Shaping a nanobody against a DUF5615 family PIN-like protein

A phenylalanine on a helix is the landmark of this site on the target, a DUF5615 family PIN-like protein from the Patescibacteria group. Around it lie a neighboring loop and a few strands, offering a mix of aromatic, aliphatic and charged side chains. The binder is a nanobody of 126 residues. All structures here are modeled, and every effect on binding is an estimate that no experiment has tested.

Target sequence: MKFLFDENIGWRVVEFFKMQDYDIKSALDELRGESDKKILKIAYQEKRIIVTLDKDFCSFIFKDFIHCHGVILLRLSNESQENIINALKNVLENTGDELHGSFLVVNDDNVRIRKI

Starting nanobody: DVQLVESGGGLVQAGGSLRVSCAASGRTSSLISMGWFRQAPGKEREFVAAILLLDDSTYYADSVKGRFTISRDSAKNTVYLQMNSLKPEDTAVYYCAAYSLGGDDTDSGGRGFAYWGQGTQVTVSS

Predicted structure:
Amino acid sequence: MKFLFDENIGWRVVEFFKMQDYDIKSALDELRGESDKKILKIAYQEKRIIVTLDKDFCSFIFKDFIHCHGVILLRLSNESQENIINALKNVLENTGDELHGSFLVVNDDNVRIRKI
Amino acid sequence: DVQLVESGGGLVQAGGSLRVSCAASGRTSSLISMGWFRQAPGKEREFVAAILLLDDSTYYADSVKGRFTISRDSAKNTVYLQMNSLKPEDTAVYYCAAYSLGGDDTDSGGRGFAYWGQGTQVTVSS
């Protein structure tokens, strides 16, 4: 599975998951200055599941009906890099292959999911 | 399939209010969002408002913020657009729209699908 992390996800989170052999493209590192719609298009073209902290970023999917392979929207009250790592580890362990074709909203208490 | 049926359009004086509704039926469990677009004669269809069905987060076009409110009744798979302080430039056909991710068994897996209602006319007279 391939991922795109939006620009709000810091380098320590990216580094942690790259060290776990995940295929991650970081918008902060690799797509600096690109528009949100361009980032979403690249994620679709490269078959990447989107990981974002920003509900406005993902709203372009609904506004423009942009194709995507999946979305993990993190709505955490504590956005420290350690807490983001822990939340994503939990999602990856518990959801696995179902992430493809799914839209997830992850908050402090639960994970909500819509699947195909 | 998903079917969307709008109701509640009509003629209203500037400064007035109107509420439109959209009922969704069919395979609604896969819907990610529902919302409203509008199209005035000779113009492109434009986004008005949306609600994310997983957590009820709402989104508005700048032109309607503070005047329009989107809400839903999850028990009825229905979304509402309350339109207050209406202006002649709000005159348009209002379309209900819904978005879902596509099937997981295709090479393009997670492809979004847009579903559209037939539209309901809103006319604001000056």
């Amino acid at each position: 599975m391939k991922f795109l992390f939006d620009e709000n996800i810091g380098w320590r989170v990216v580094e942690f998951f790259k060290m776990q052999d995940y295929d991650i493209k970081s918008a902060l590192d690799e797509l600096r200055g690109e528009s949100d719609k361009k980032i979403l298009k690249i994620a679709y073209q490269e078959k990447r599941i989107i990981v974002t902290l920003d509900k406005d970023f993902c709203s372009f999917i609904f506004k423009d009906f942009i194709h995507c392979h999946g979305v993990i929207l993190l709505r955490l009250s504590n956005e420290s890099q350690e807490n983001i790592i822990n939340a994503l580890k939990n999602v990856l362990e518990n959801t696995g292959d179902e992430l493809h074709g799914s839209f997830l909203v992850v908050n402090d208490d639960n994970v909500r999911i819509r699947k195909i | 399939d998903v079917q969307l049926v709008e109701s509640g359009g009509g003629l209203v004086q500037a400064g007035g209010s109107l509420r439109v509704s959209c009922a969704a039926s069919g395979r609604t469990s896969s819907l990610i969002s529902m919302g409203w677009f509008r199209q005035a004669p000779g113009k492109e269809r434009e986004f008005v408002a949306a609600i994310l069905l997983l957590d009820d987060s709402t989104y508005y076009a700048d032109s309607v913020k503070g005047r329009f409110t989107i809400s839903r009744d999850s028990a009825k798979n229905t979304v509402y657009l309350q339109m207050n302080s209406l202006k002649p430039e709000d005159t348009a056909v209002y379309y209900c729209a819904a978005y879902s991710l596509g099937g997981d068994d295709t090479d393009s897996g997670g492809r979004g699908f847009a579903y559209w209602g037939q539209g309901t006319q809103v006319t604001v007279s000056s």

Numbering runs sequentially along each chain and follows no antibody scheme. The landmark is the target's Phe62, which the binder's Ile32, Ser33, Leu52, Tyr59 and Tyr99 surround at the outset. Substitutions are always in the binder. Each mutant is built on and compared with the template, meaning the best design so far.

Judged against the starting template, L101I+D104E confers no appreciable change in predicted binding. In CDR3, Leu101 rests against the target's Ser102, Phe103 and Ile116, and isoleucine keeps the latter two while trading Ser102 for Cys68. The binder's Asp104 only grazes the target's His100, and glutamate finds no lasting partner. Elsewhere, the binder's Tyr59 loses its hydrogen bond to the backbone of the target's Lys55. Both substitutions preserve the chemical class, which may explain the tolerance. The template stays.

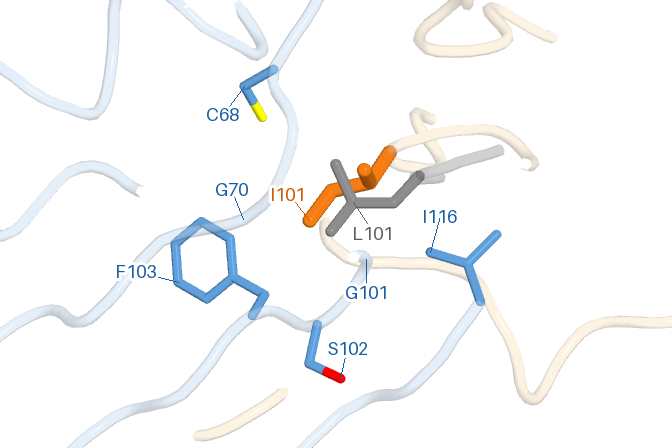
L101I near the target's Cys68, Ser102, Phe103 and Ile116, with the old side chain gray, the new one orange and target residues blue. Throughout, dashed lines are the polar contacts of just the one model drawn; the discussion ignores those that don't recur across predictions.

With A114G, predicted binding comes out stronger than for the template. Ala114 of CDR3 leans on the target's Phe65, whereas glycine hardly reaches it, and the Tyr59 hydrogen bond again disappears. Lost contacts do not explain a gain. Possibly the missing methyl group, or glycine's freer backbone, lets the loop settle more comfortably. A114G enters the template.

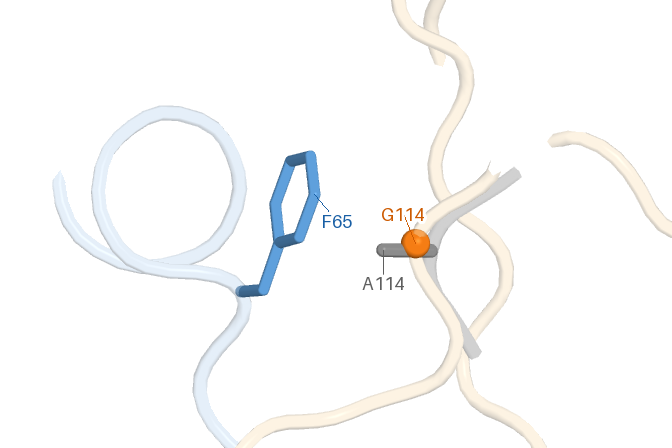
A114G beside the target's Phe65.

G103L+G114L leaves the nanobody a weaker binder in the prediction. Both CDR3 glycines only brush the target, whereas Leu103 presses on the target's Ile116 and Leu114 on its Phe65. Even the Tyr59 hydrogen bond returns, so more contact is not automatically better. The result fits a preference for little bulk at binder position 114, but either substitution could be responsible. Neither is kept.

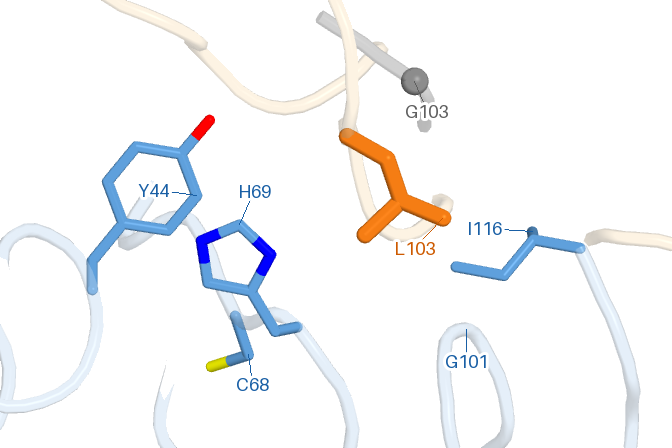
G103L among the target's Cys68, His69, Gly101 and Ile116.

G110N, applied to the template, yields a binder of about equal predicted strength. In this template, Gly110 of CDR3 has no persistent contact, while asparagine lies against the target's Tyr44. A small polar group at the rim of the site probably buries too little surface to matter. Glycine stays.

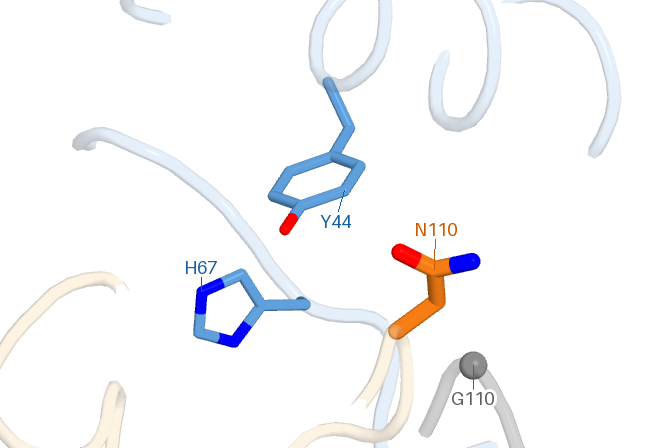
G110N near the target's Tyr44 and His67.

After I32K, predicted binding is sharply reduced. Ile32 of CDR1 sits against the target's Phe62 and Phe103, and with lysine the model finds no reliable docking arrangement. A compact hydrocarbon suits these aromatic rings. Lysine likely pays for bringing a charge among them, with the target's positive Arg114 also nearby. The substitution is dropped.

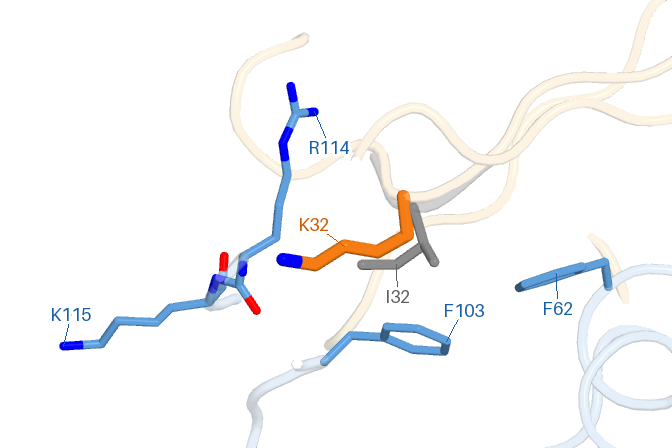
I32K laid onto the template's pose, with the target's Phe62, Phe103, Arg114 and Lys115.

For A97M, the computed verdict is a loss. Ala97, at the base of CDR3, scarcely meets the target's Phe65, and methionine reaches it fully. Methionine usually pairs well with aromatic rings, so the likely trouble is space: a long side chain here may hold the two surfaces apart. Alanine remains.

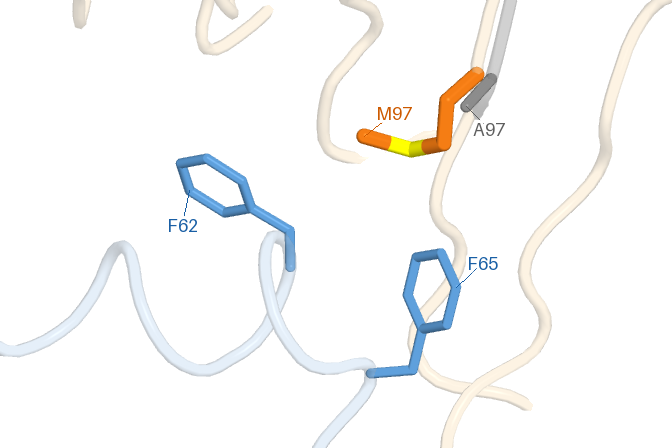
A97M with the target's Phe62 and Phe65.

Judged against the template, L52S+G112S confers greatly diminished predicted binding. Leu52 of CDR2 covers the target's Phe62 and Phe103, while the backbone of Gly112 in CDR3 hydrogen-bonds to the target's Phe65 and His67. The mutant has no dependable pose. Serine at 52 removes a nonpolar cover, and serine at 112 may disturb a backbone shape that glycine allows. Their effects cannot be separated, and both are discarded.

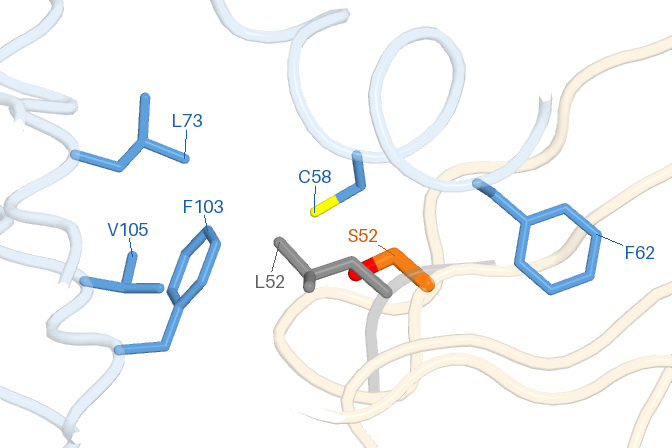
L52S facing the target's Cys58, Phe62, Phe103 and Val105.

With Y59L, predicted binding comes out far weaker than for the template. Tyr59 of CDR2 lies along the target's helix, over Lys55, Ser59 and Phe62, and the leucine mutant cannot be placed with confidence. The template already lacks this tyrosine's hydrogen bond to Lys55, so the loss more likely reflects the reach and flat face of the ring. Tyrosine is retained.

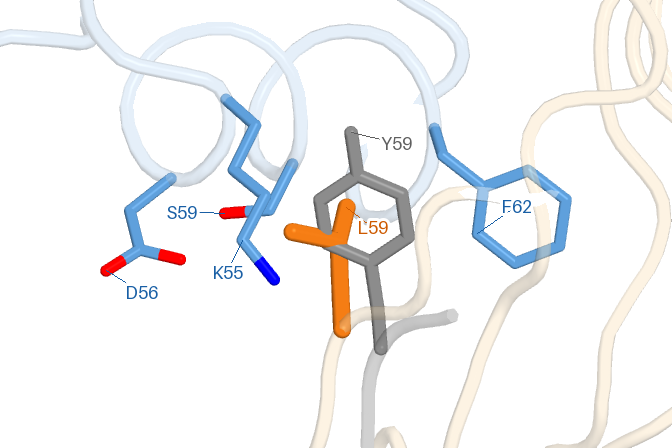
Y59L beside the target's Lys55, Asp56, Ser59 and Phe62.

I32Y leaves the nanobody a much weaker binder, as modeled. An aromatic ring might seem a natural partner for the target's Phe62 and Phe103, which Ile32 touches, yet no convincing complex emerges. Taken with the lysine result, this suggests a snug nonpolar space that accepts neither a long charged chain nor a broad ring. Isoleucine stays.

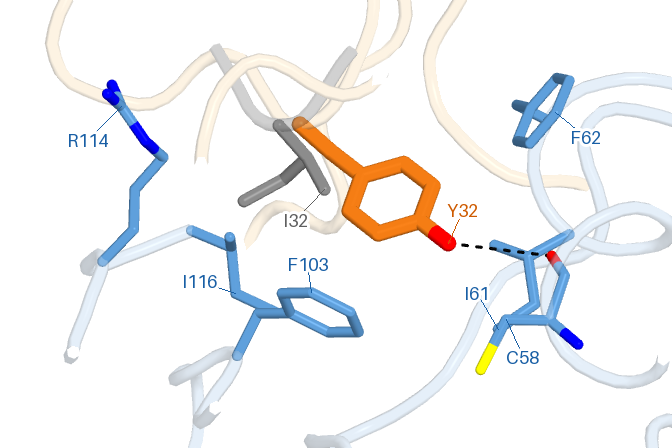
I32Y among the target's Ile61, Phe62, Phe103 and Arg114.

Y99R, applied to the template, yields a far looser predicted binder. Tyr99 of CDR3 nestles against the target's Ile61, Phe62 and Phe65 and hydrogen-bonds to the backbone of its Ile66. With arginine, the binding mode becomes uncertain. Arginine can donate hydrogen bonds too, but its charge is presumably a poor match for such nonpolar neighbors. The template is unchanged.

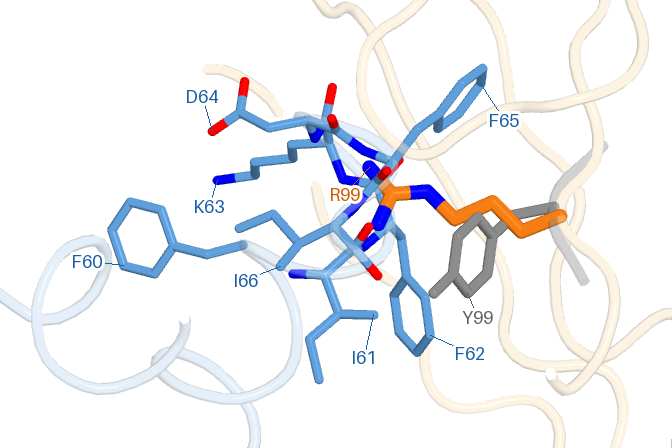
Y99R laid onto the template's pose, near the target's Ile61, Phe62, Phe65 and Ile66.

After S33Y, predicted binding is greatly improved. Ser33 of CDR1 touches only the target's Phe62, whereas tyrosine spans its Ser59, Ile61, Phe62 and Phe103. The surroundings adjust as well: the binder's Phe37, Phe47 and Ala97 now meet Phe62, and its Tyr59 lets go of it. The new ring appears to fill space that serine leaves empty, with Phe62 settling against the nanobody's framework. Notice that the same side chain has opposite effects at neighboring positions 32 and 33. S33Y joins A114G in the template.

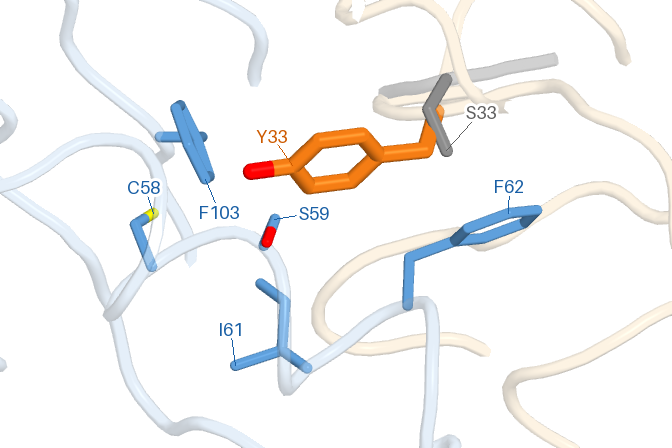
S33Y with the target's Ser59, Ile61, Phe62 and Phe103.

For L54I, the computed verdict is a loss. Leu54 of CDR2 lies across the target's strands, touching Phe103, Val105, Arg112, Ile113 and Arg114. Isoleucine preserves the backbone hydrogen bond to Arg112 but misses Ile113, and the binder's Asp55 slips off the target's Val105. Branching closer to the backbone seems to fit this surface less well, even at equal size. Leucine is kept.

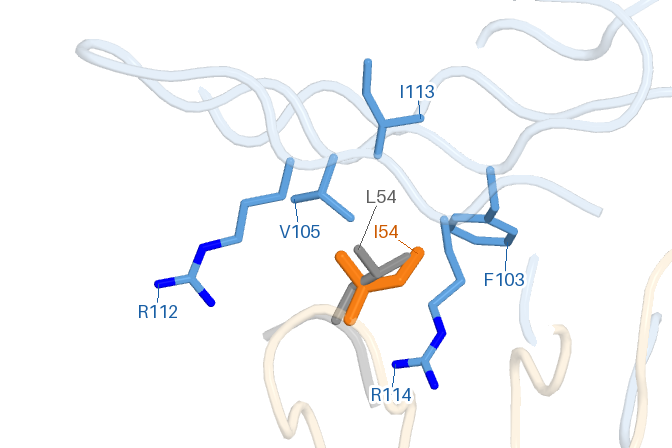
L54I over the target's Phe103, Val105, Arg112, Ile113 and Arg114.

Judged against the template that now carries Tyr33, A97M confers greatly diminished predicted binding. Here Ala97 already touches the target's Phe62. Methionine contacts both Phe62 and Phe65, but the binder's Phe37 loses the target's Lys63. The penalty is larger than before, as would fit crowding in a space that Phe62 now occupies more closely. Alanine again remains.

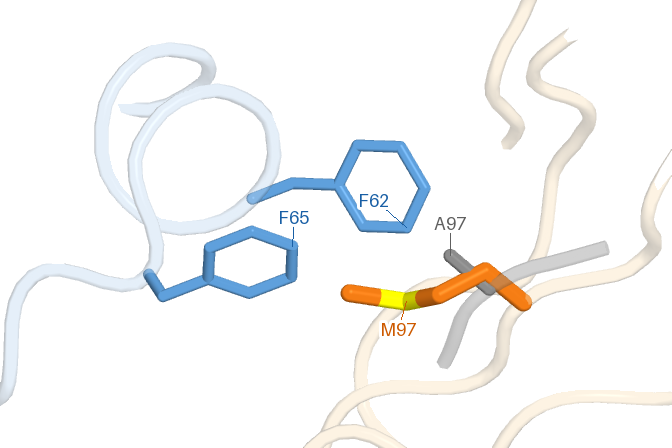
A97M in the Tyr33 template, with the target's Phe62 and Phe65.

With I32T+G35S, predicted binding comes out far weaker than for the template. In CDR1, Ile32 now rests on the target's Phe103 and Arg114, and Gly35 just skims its Phe62. The model cannot settle on a pose for the mutant. Threonine keeps isoleucine's branching but is smaller and more polar, while serine adds a hydroxyl close to the landmark ring. Either could do the damage, and neither is carried forward.

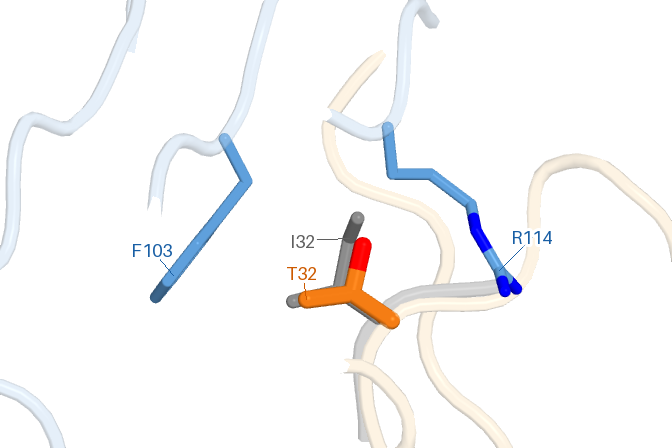
I32T next to the target's Phe103 and Arg114.

G102I leaves the nanobody a weaker predicted binder. Gly102 of CDR3 lightly brushes the target's Cys68 and Ile116, and isoleucine makes firm contact with Ile116. That pairing looks favorable, so the contacts do not account for the result. A branched residue may restrict a loop that needs to bend here. Glycine stays.

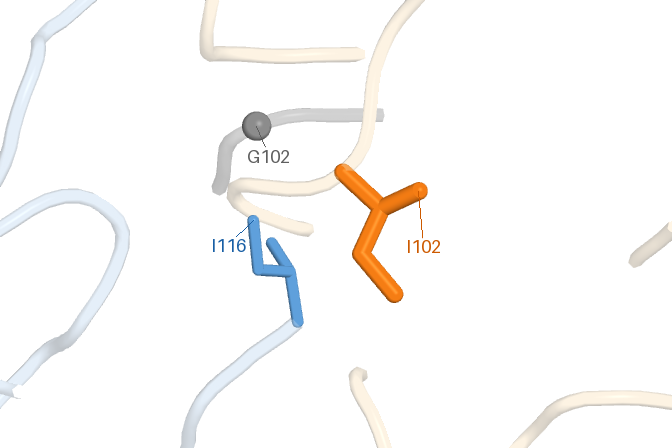
G102I beside the target's Ile116.

A98L+R111I, applied to the template, yields a tighter predicted binder. Both positions are in CDR3. Leu98, like the alanine it replaces, only grazes the target's Phe62 and Phe65. Arg111 has no stable partner in the template, and isoleucine just brushes the target's Cys68, His69 and Ile116. The clearer changes lie elsewhere. The binder's Ser30 gains a hydrogen bond to the backbone of the target's Lys115, and its Tyr99 gains packing and a hydrogen bond to the backbone at the target's Cys68. In exchange, Tyr99 leaves the target's Phe65 and the binder's Asp55 leaves Val105. The benefit may come from reseating the loops, though neither substitution can be credited alone. Both are kept.

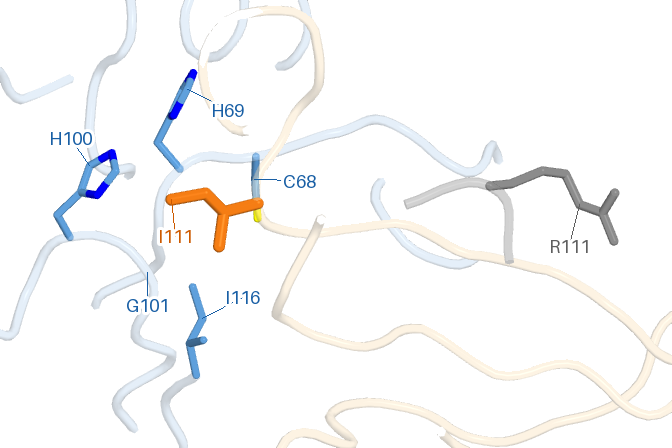
R111I near the target's Cys68, His69 and Ile116, with the old binder laid onto the new pose.

The best design overall therefore carries S33Y+A98L+R111I+A114G. It is predicted to bind far better than the starting nanobody, and its interface is modeled with confidence.

Final nanobody: DVQLVESGGGLVQAGGSLRVSCAASGRTSSLIYMGWFRQAPGKEREFVAAILLLDDSTYYADSVKGRFTISRDSAKNTVYLQMNSLKPEDTAVYYCALYSLGGDDTDSGGIGFGYWGQGTQVTVSS

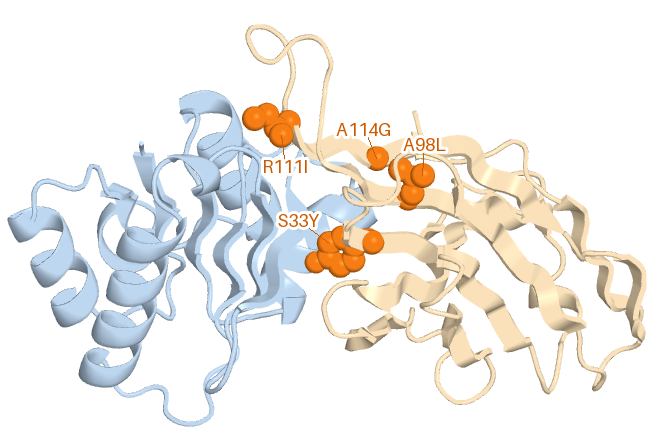
The whole final complex, with the target pale blue, the binder pale orange and the side chains that differ from the start as orange spheres.

What the predictions favor on this target is a close-fitting, largely nonpolar enclosure of its Phe62 and Phe103. On the binder, that means tyrosine at 33 to bridge those rings, compact isoleucine at 32, tyrosine at 59 along the helix, and tyrosine at 99 to combine packing with hydrogen bonds to the target's backbone. Leucine suits position 54 on the strands, and probably 52, although that position is changed only as part of a pair. The binder's Phe37, Phe47 and Trp116 cover the target's Phe62, Lys63 and Phe65, while its Asp55 and Ser57 form a salt bridge and a hydrogen bond with the target's Arg75. These contacts appear in both the starting and final models in much the same places, but no substitution tests them.

The predictions also favor small residues at binder positions 97, 102 and 114, and the pairing of Leu98 with Ile111. They disfavor positive charge at 32 or 99, a large ring at 32, leucine in place of the ring at 59, and isoleucine at 54. Added bulk is no benefit in itself: it is best spent where the target appears to leave room, as it does opposite position 33.